User: The target is a bacterial DUF2383 domain-containing protein, possibly just one domain of it.

Its sequence is: MDKDQAFKNLIHLVQLDIDAVHAYDQAIKNIDVPAIKDQLLKFRDDHKRHVDELSPEITALGGTPPEFSKDFKGYLISGFTSLRSSTGTEGALKAMHSNEKMTNKNYDEAMTWSLPESAKAIVTKGFNDERIHIDYIARTLDKRTWEGMENTSSSSTLNP

The starting minibinder, 87 residues long, is: GPDEILAEALEEQIDDKFQELIETLFRMPEGPKYIRKSERLLREIREKMAELRAVIERSGNKKAAKVLRVYEDFFKLVYKVFLKFKQ

Co-folded model of the target and the binder:
């Protein structure tokens, strides 16, 4: 993979992470179970960290990292998430489950790219993060852990 | 029951198709295959929404009815976006 293709691929991946941050922001507004809210905030911050870590790699390859701002695609993604989350905690989790399926698909693809060693290491850690995100959300939906937990103290969130 | 399980499965399929549609819409300038894919996804979403509506009507599932209203609102929005990109 030449440098132009490498930074273009990384730009697309960073934009995906930026969109996920905005989607998480919308979903979290509609979650009133502290344990689940706290966990999704951590996942949101993982996506923000991916942006922070991948942006210097894009620059080193001769590209320009995307600004951390909402583009038109991000506007639609956050709009869907906001609307879907209006049905409560379950709706918010289902919106993020769908978002994380897309994120996981793209990180799976990124694991196949020929990248410099430093960028490959960051992508590999990101892939592992995305697996953790989708596994938590899927288990939470399967077990319906928000039911009967609303307004529960933050001490039940428990550490990841 | 069976209708609750079916409604949840349809909702998951619709959620995933909307995510794929958003991604595909922004690739339409790259070529006609993305236009055709967007048209297919719009058609599939409409079909799944019709199936969900039928399940809701026979089961009286009020939670699913609220979700369907969300899908109808978002479908109108993305259809306008699709038409703008197609022009």
């Amino acid at each position: 993979m030449d440098k132009d293709q490498a930074f273009k691929n990384l730009i697309h991946l960073v934009q995906l992470d930026i969109d996920a941050v905005h989607a998480y922001d919308q979903a979290i507004k509609n979650i009133d179970v502290p344990a689940i809210k706290d966990q999704l905030l951590k996942f949101r911050d993982d996506h923000k960290r991916h942006v922070d870590e991948l942006s210097p790699e894009i620059t080193a390859l001769g590209g320009t990292p995307p600004e951390f701002s909402k583009d038109f695609k991000g506007y639609l993604i956050s709009g869907f998430t906001s609307l879907r989350s209006s049905t409560g905690t379950e709706g918010a989790l289902k919106a993020m489950h769908s978002n994380e399926k897309m994120t996981n698909k793209n990180y799976d693809e990124a694991m196949t790219w020929s990248l410099p060693e430093s960028a490959k290491a960051i992508v590999t850690k990101g892939f592992n993060d995305e697996r953790i995100h989708i596994d938590y959300i899927a288990r939470t939906l399967d077990k319906r852990t928000w039911e009967g937990m609303e307004n529960t103290s933050s001490s039940s969130t428990l550490n990841p | 029951g069976p209708d609750e399980i079916l409604a949840e499965a349809l909702e998951e399929q619709i959620d995933d198709k909307f995510q794929e549609l958003i991604e595909t819409l922004f690739r339409m300038p790259e070529g006609p295959k993305y236009i055709r894919k967007s048209e297919r996804l719009l058609r599939e979403i409409r079909e799944k929404m019709a199936e969900l509506r039928a399940v809701i009507e026979r089961s009286g599932n009020k939670k699913a009815a609220k979700v369907l209203r969300v899908y109808e609102d978002f479908f109108k929005l993305v259809y306008k976006v699709f038409l703008k990109f197609k022009q």

What is the site like?

Advisor: It is almost entirely helical. Target F72, L76, I77, F80 and L83 form a hydrophobic strip, bordered by charged K73, R84, E90, K94 and K101. The binder lays helices 1 and 3 against it. All structures and outcomes here are computed predictions, not measurements.

User: The starting design is the first template. What does the swap Y71R do?

Advisor: Binder Y71, on helix 3, rests against target R84 and hydrogen-bonds to it. The swap ranks far worse. Arginine puts a positive charge beside R84, and binder E11 loses its salt bridges to target R84 and K94. Repulsion probably unsettles this region.

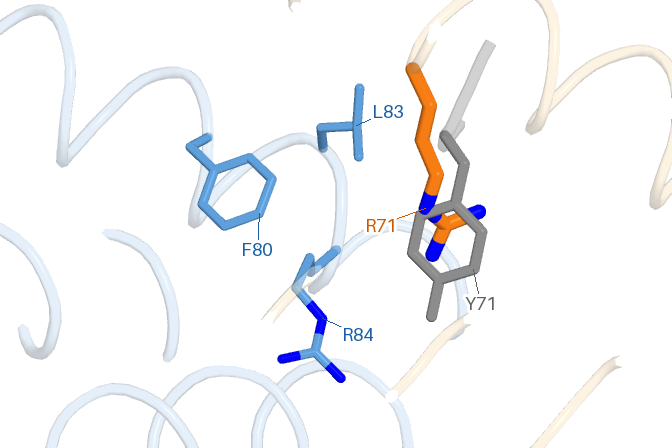
Y71R beside target F80, L83 and R84, with the old side chain gray, the new one orange and target residues blue. Throughout, dashed lines are the polar contacts of just the one model drawn; only those that persist from model to model count as bonds in the text.

User: What about F74M?

Advisor: Binder F74, on helix 3, covers target F80 and L83. The ranking hardly moves, so the template stays. Methionine touches target L76 and F80, apparently trading one hydrophobic contact for another.

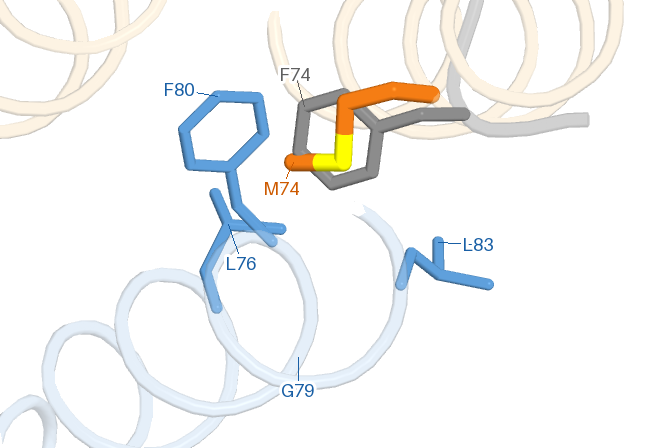
F74M with target L76, F80 and L83.

User: And D16Q, on helix 1?

Advisor: Binder D16 hydrogen-bonds to target S98 and forms a salt bridge with K101. This step ties with the template and is not kept. Glutamine still touches K101, while binder Q19 gains a hydrogen bond to S98, perhaps offsetting the lost charge pair.

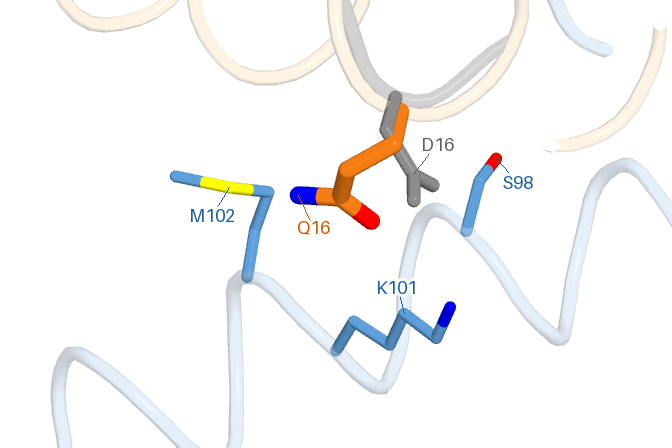
D16Q near target S98, K101 and M102.

User: How does D15T/K66T/V67K fare?

Advisor: Binder D15 touches target F80 and pairs with R84. On helix 3, K66 meets target S86 and T87, and V67 meets R84 and T87. The combination is computed to be strongly unfavorable. No reliable arrangement is predicted, so new contacts are unknown. Removing an acid and adding a base near R84 is a plausible cause.

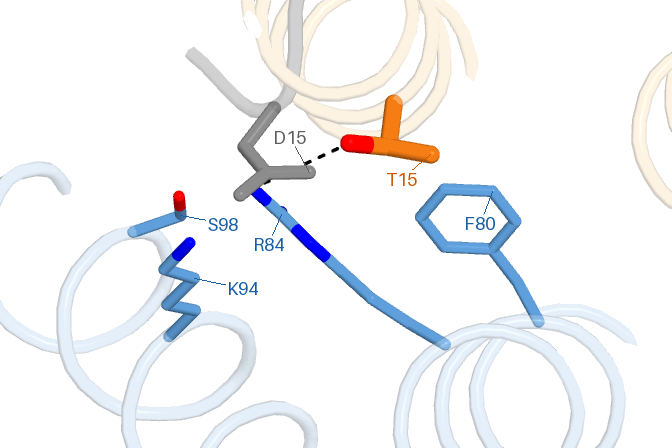
D15T with target F80, R84, K94 and S98.

User: What happens with Q19F?

Advisor: Binder Q19, on helix 1, lies against target S98. The swap ranks better and enters the template. Phenylalanine reaches target F80, A95, S98, N99 and M102, suggesting that the ring fills a space glutamine leaves open.

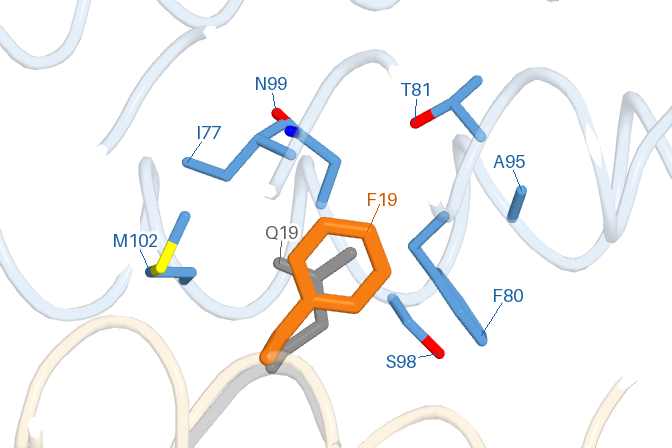
Q19F among target F80, A95, S98, N99 and M102.

User: How about D16E/K63A/F74E?

Advisor: Binder D16 pairs with target K101, K63 on helix 3 pairs with target E90, and F74 covers the strip. This step is inferior by the score. E16 keeps its salt bridge, A63 loses contact, and E74 sits against target F80. A charge on that nonpolar surface is probably costly, though the lost E90 pairing may also matter.

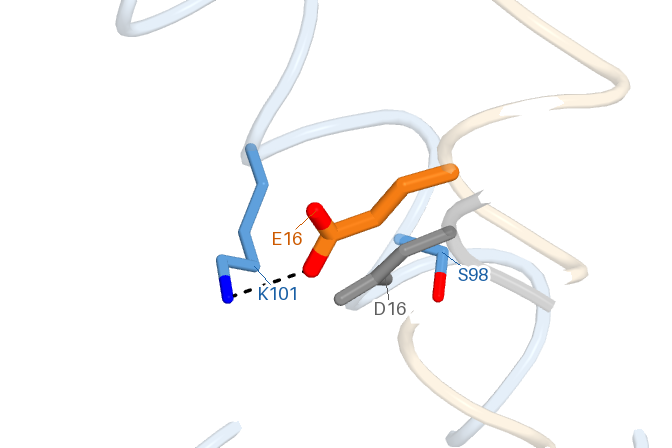
D16E beside target S98 and K101.

User: What of D16M/F19Y/K63M?

Advisor: Binder D16 and K63 make those same salt bridges, and F19 sits between target F80 and M102. The result ranks about level, leaving the template unchanged. M16 touches target S98 and K101, Y19 hydrogen-bonds to target T81, and M63 meets target T87. These contacts may balance the lost charge pairs.

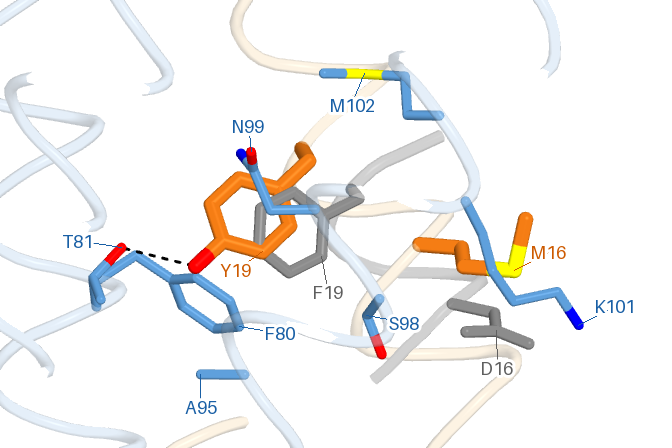
F19Y/D16M with target F80, T81, S98 and K101.

User: Does V81F change anything?

Advisor: Binder V81, on helix 3, touches target F72 and L76. The swap is computed to be neutral, and valine stays. The ring meets the same two residues, so its extra bulk seems to add little.

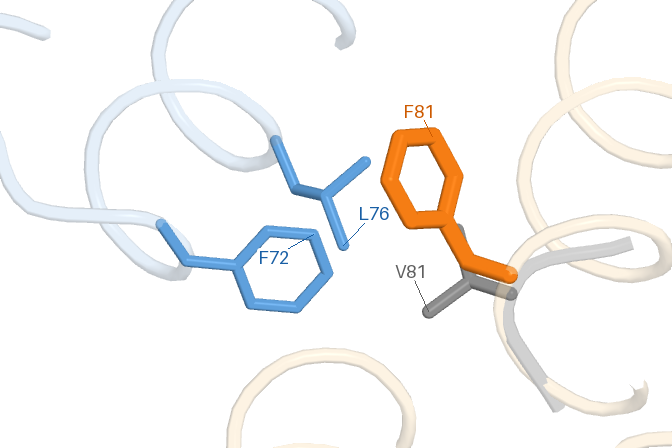
V81F against target F72 and L76.

User: How does E11M/E23R/L25M compare?

Advisor: All three lie on helix 1. Binder E11 pairs with target R84 and K94, E23 grazes target K73, M102 and N106, and L25 has no consistent partner. Superior by the score, this becomes the template. R23 lies against target L16 and M102 and hydrogen-bonds to N106, while M11 only brushes target R84, and M25 target L76. Binder E8 also gains a salt bridge to target K94. The added contacts may help, but no swap is isolated.

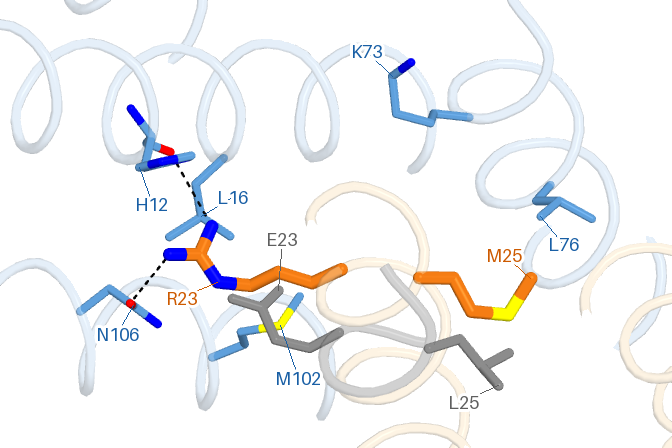
E23R/L25M near target L16, L76, M102 and N106.

User: And D16N/F26Q/F74E?

Advisor: Binder D16 engages target S98 and K101, F26 on helix 1 touches target K73, and F74 covers target L76, F80 and L83. This step ranks worse. N16 keeps the hydrogen bond but loses the salt bridge, Q26 hydrogen-bonds to target D19, and E74 retains only F80. Charge on the strip is again a suspect.

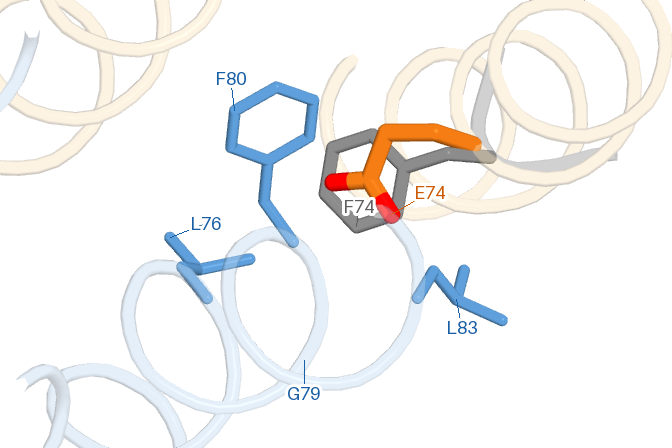
F74E with target L76, F80 and L83.

User: What does F85L do?

Advisor: Binder F85, near the end of helix 3, rests on target F72. The ranking is essentially unchanged, and so is the template. Leucine makes no lasting contact, which suggests this edge interaction is dispensable.

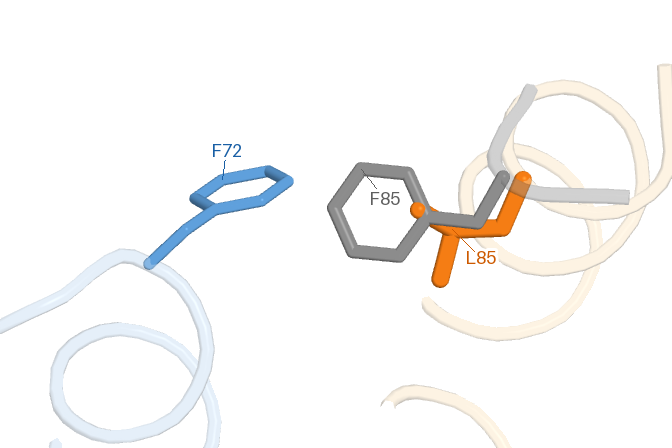
F85L beside target F72.

User: What about E12Y/R23S/F26L?

Advisor: Binder E12, on helix 1, pairs with target K101; R23 reaches target L16, M102 and N106; and F26 touches target K73. The set is far inferior by the score. Y12 meets target K94, S23 keeps only M102, and L26 still touches K73. Losing both the salt bridge and arginine's reach may explain the drop.

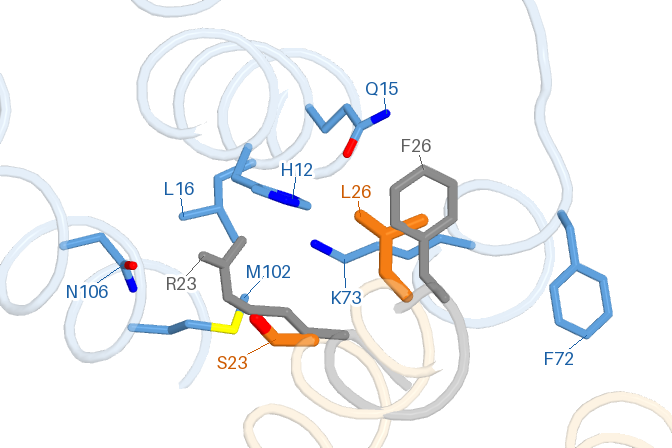
R23S/F26L near target L16, K73, M102 and N106.

User: How does D15N/F74Y/F85V come out?

Advisor: Binder D15 pairs with target R84, F74 covers the strip, and F85 touches target F72. It ranks far worse. The binder shifts, with E12 leaving target K101 for R84 and K94. N15 touches R84 without a salt bridge, Y74 hydrogen-bonds to the backbone of target L76, and V85 still meets F72. Either the lost charge or the added hydroxyl could drive the shift.

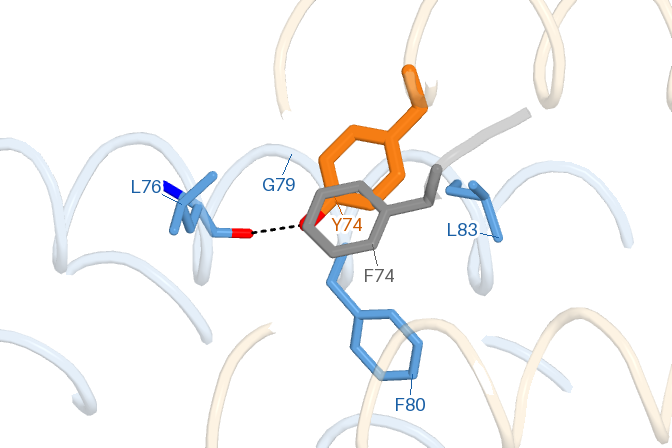
F74Y with target L76, G79, F80 and L83.

User: And F18V/I22L/V70W?

Advisor: On helix 1, binder F18 touches target F80, and I22 touches target L76 and I77. On helix 3, V70 meets target L83. The step is computed to be neutral and is not carried forward. V18 and L22 keep those partners, while W70 extends to target S86 and T87. Preserved hydrophobic character probably explains the tolerance, though opposing effects could cancel.

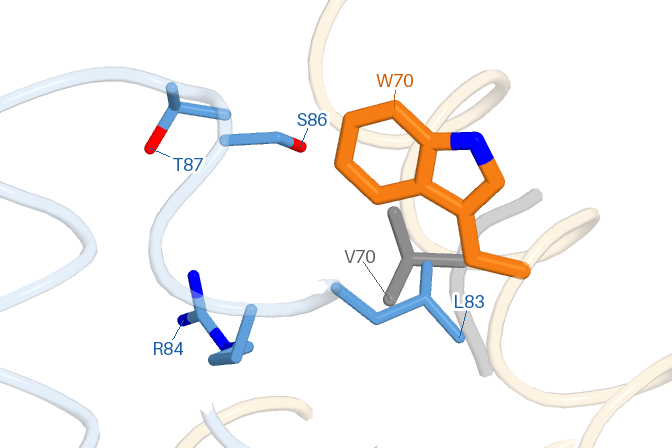
V70W beside target L83, S86 and T87.

User: What happens with F26L/E30A/K66H?

Advisor: Binder F26 touches target K73, E30 on helix 1 hydrogen-bonds to target H12, and K66 rests on target T87. This is computed to be highly unfavorable. A30 loses its contact, but L26 adds target F72 and H66 hydrogen-bonds to target S86. The contacts do not readily explain so large a drop.

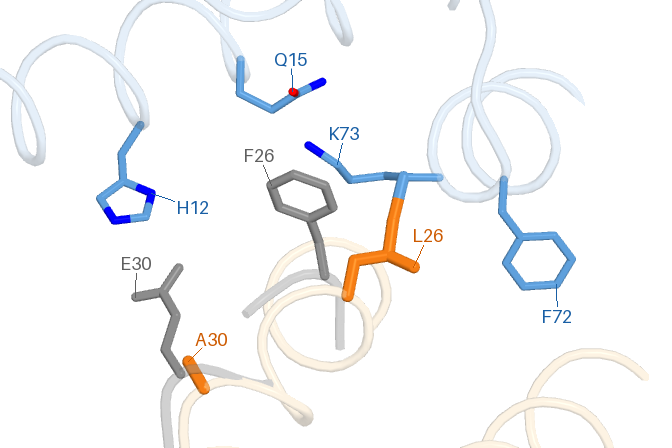
F26L/E30A near target H12, F72 and K73.

User: How about M11R?

Advisor: Binder M11 only grazes target R84. The swap ranks worse. Arginine lies against target K94 and near R84, so repulsion is likely, a penalty that neither glutamate nor methionine faces here.

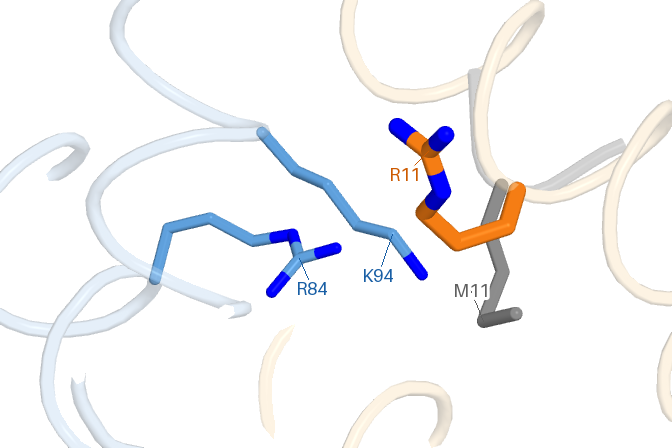
M11R with target R84 and K94.

User: What does R23E/F26G/D73I do?

Advisor: Binder R23 reaches target L16, M102 and N106, F26 touches target K73, and D73 on helix 3 has no regular partner. The step is computed to be favorable and becomes the template. E23 keeps M102 and the N106 hydrogen bond, G26 skims target F72, and I73 settles on target L83. Binder I22 now meets target K73, and M25 meets target F72. Wider coverage of the strip may outweigh lost contacts with target H12, but the credit cannot be divided.

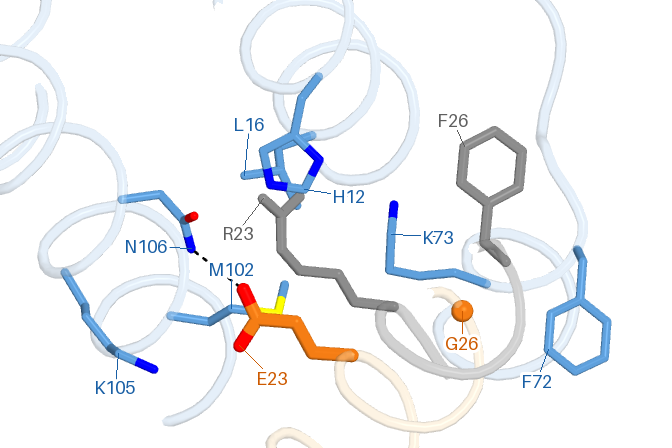
R23E/F26G near target F72, K73, M102 and N106.

User: And M25W/V67S/F74M?

Advisor: Binder M25 touches target F72, V67 meets target R84 and T87, and F74 covers target L76, F80 and L83. The variant is inferior by the score. W25 meets L76, S67 hydrogen-bonds to R84, and M74 keeps only F80. Thinner hydrophobic packing may be responsible, although F74M alone is neutral in the starting design.

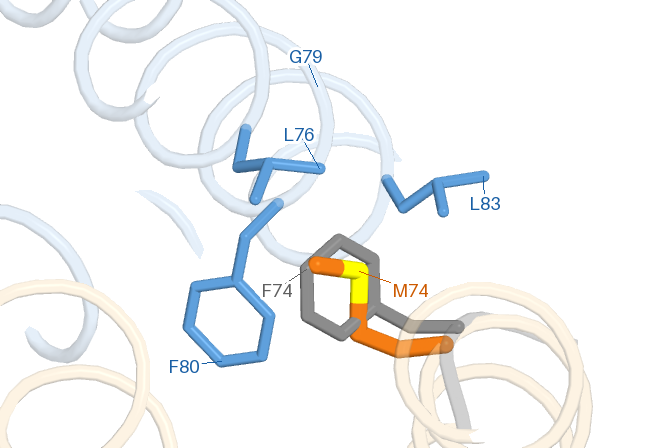
F74M beside target L76, G79, F80 and L83.

User: Which design ranks best overall?

Advisor: The template carrying E11M/Q19F/L25M/F26G/D73I, with position 23 back at glutamate. It ranks far better than the start, and its interface is predicted with confidence.

Its sequence is: GPDEILAEALMEQIDDKFFELIETMGRMPEGPKYIRKSERLLREIREKMAELRAVIERSGNKKAAKVLRVYEIFFKLVYKVFLKFKQ

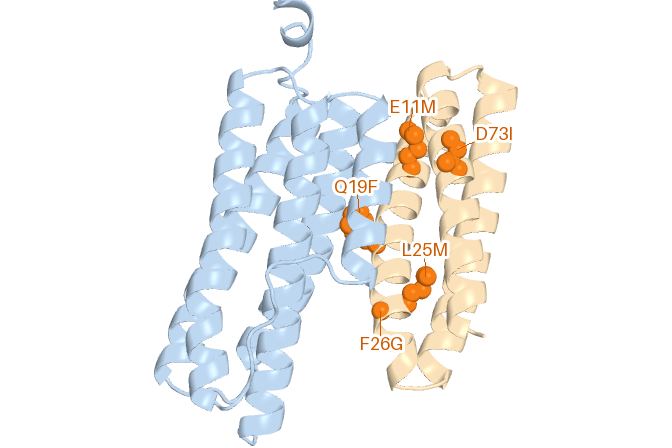
The whole final complex, with the target pale blue, the binder pale orange and side chains that differ from the start as orange spheres.

User: What does this target want from a binder?

Advisor: The predictions favor an aromatic ring at binder position 19, between target F80 and M102; Q19F is the only gain traced to a single swap. They also favor hydrophobic side chains along the strip at binder positions 18, 22, 70, 74 and 81, and possibly 25 and 73, with some freedom in size.

Around that core, the favored design keeps binder Y71 against target F80, V67 against target R84 and T87, and acids facing the target's bases: D15 toward R84, and E12 and D16 toward K101. Of these, D16 appears replaceable.

The predictions argue most clearly against positive charge near target R84 and K94, as at binder positions 11 and 71. Combined swaps also suggest avoiding glutamate or tyrosine at binder position 74, and avoiding loss of the D15 charge.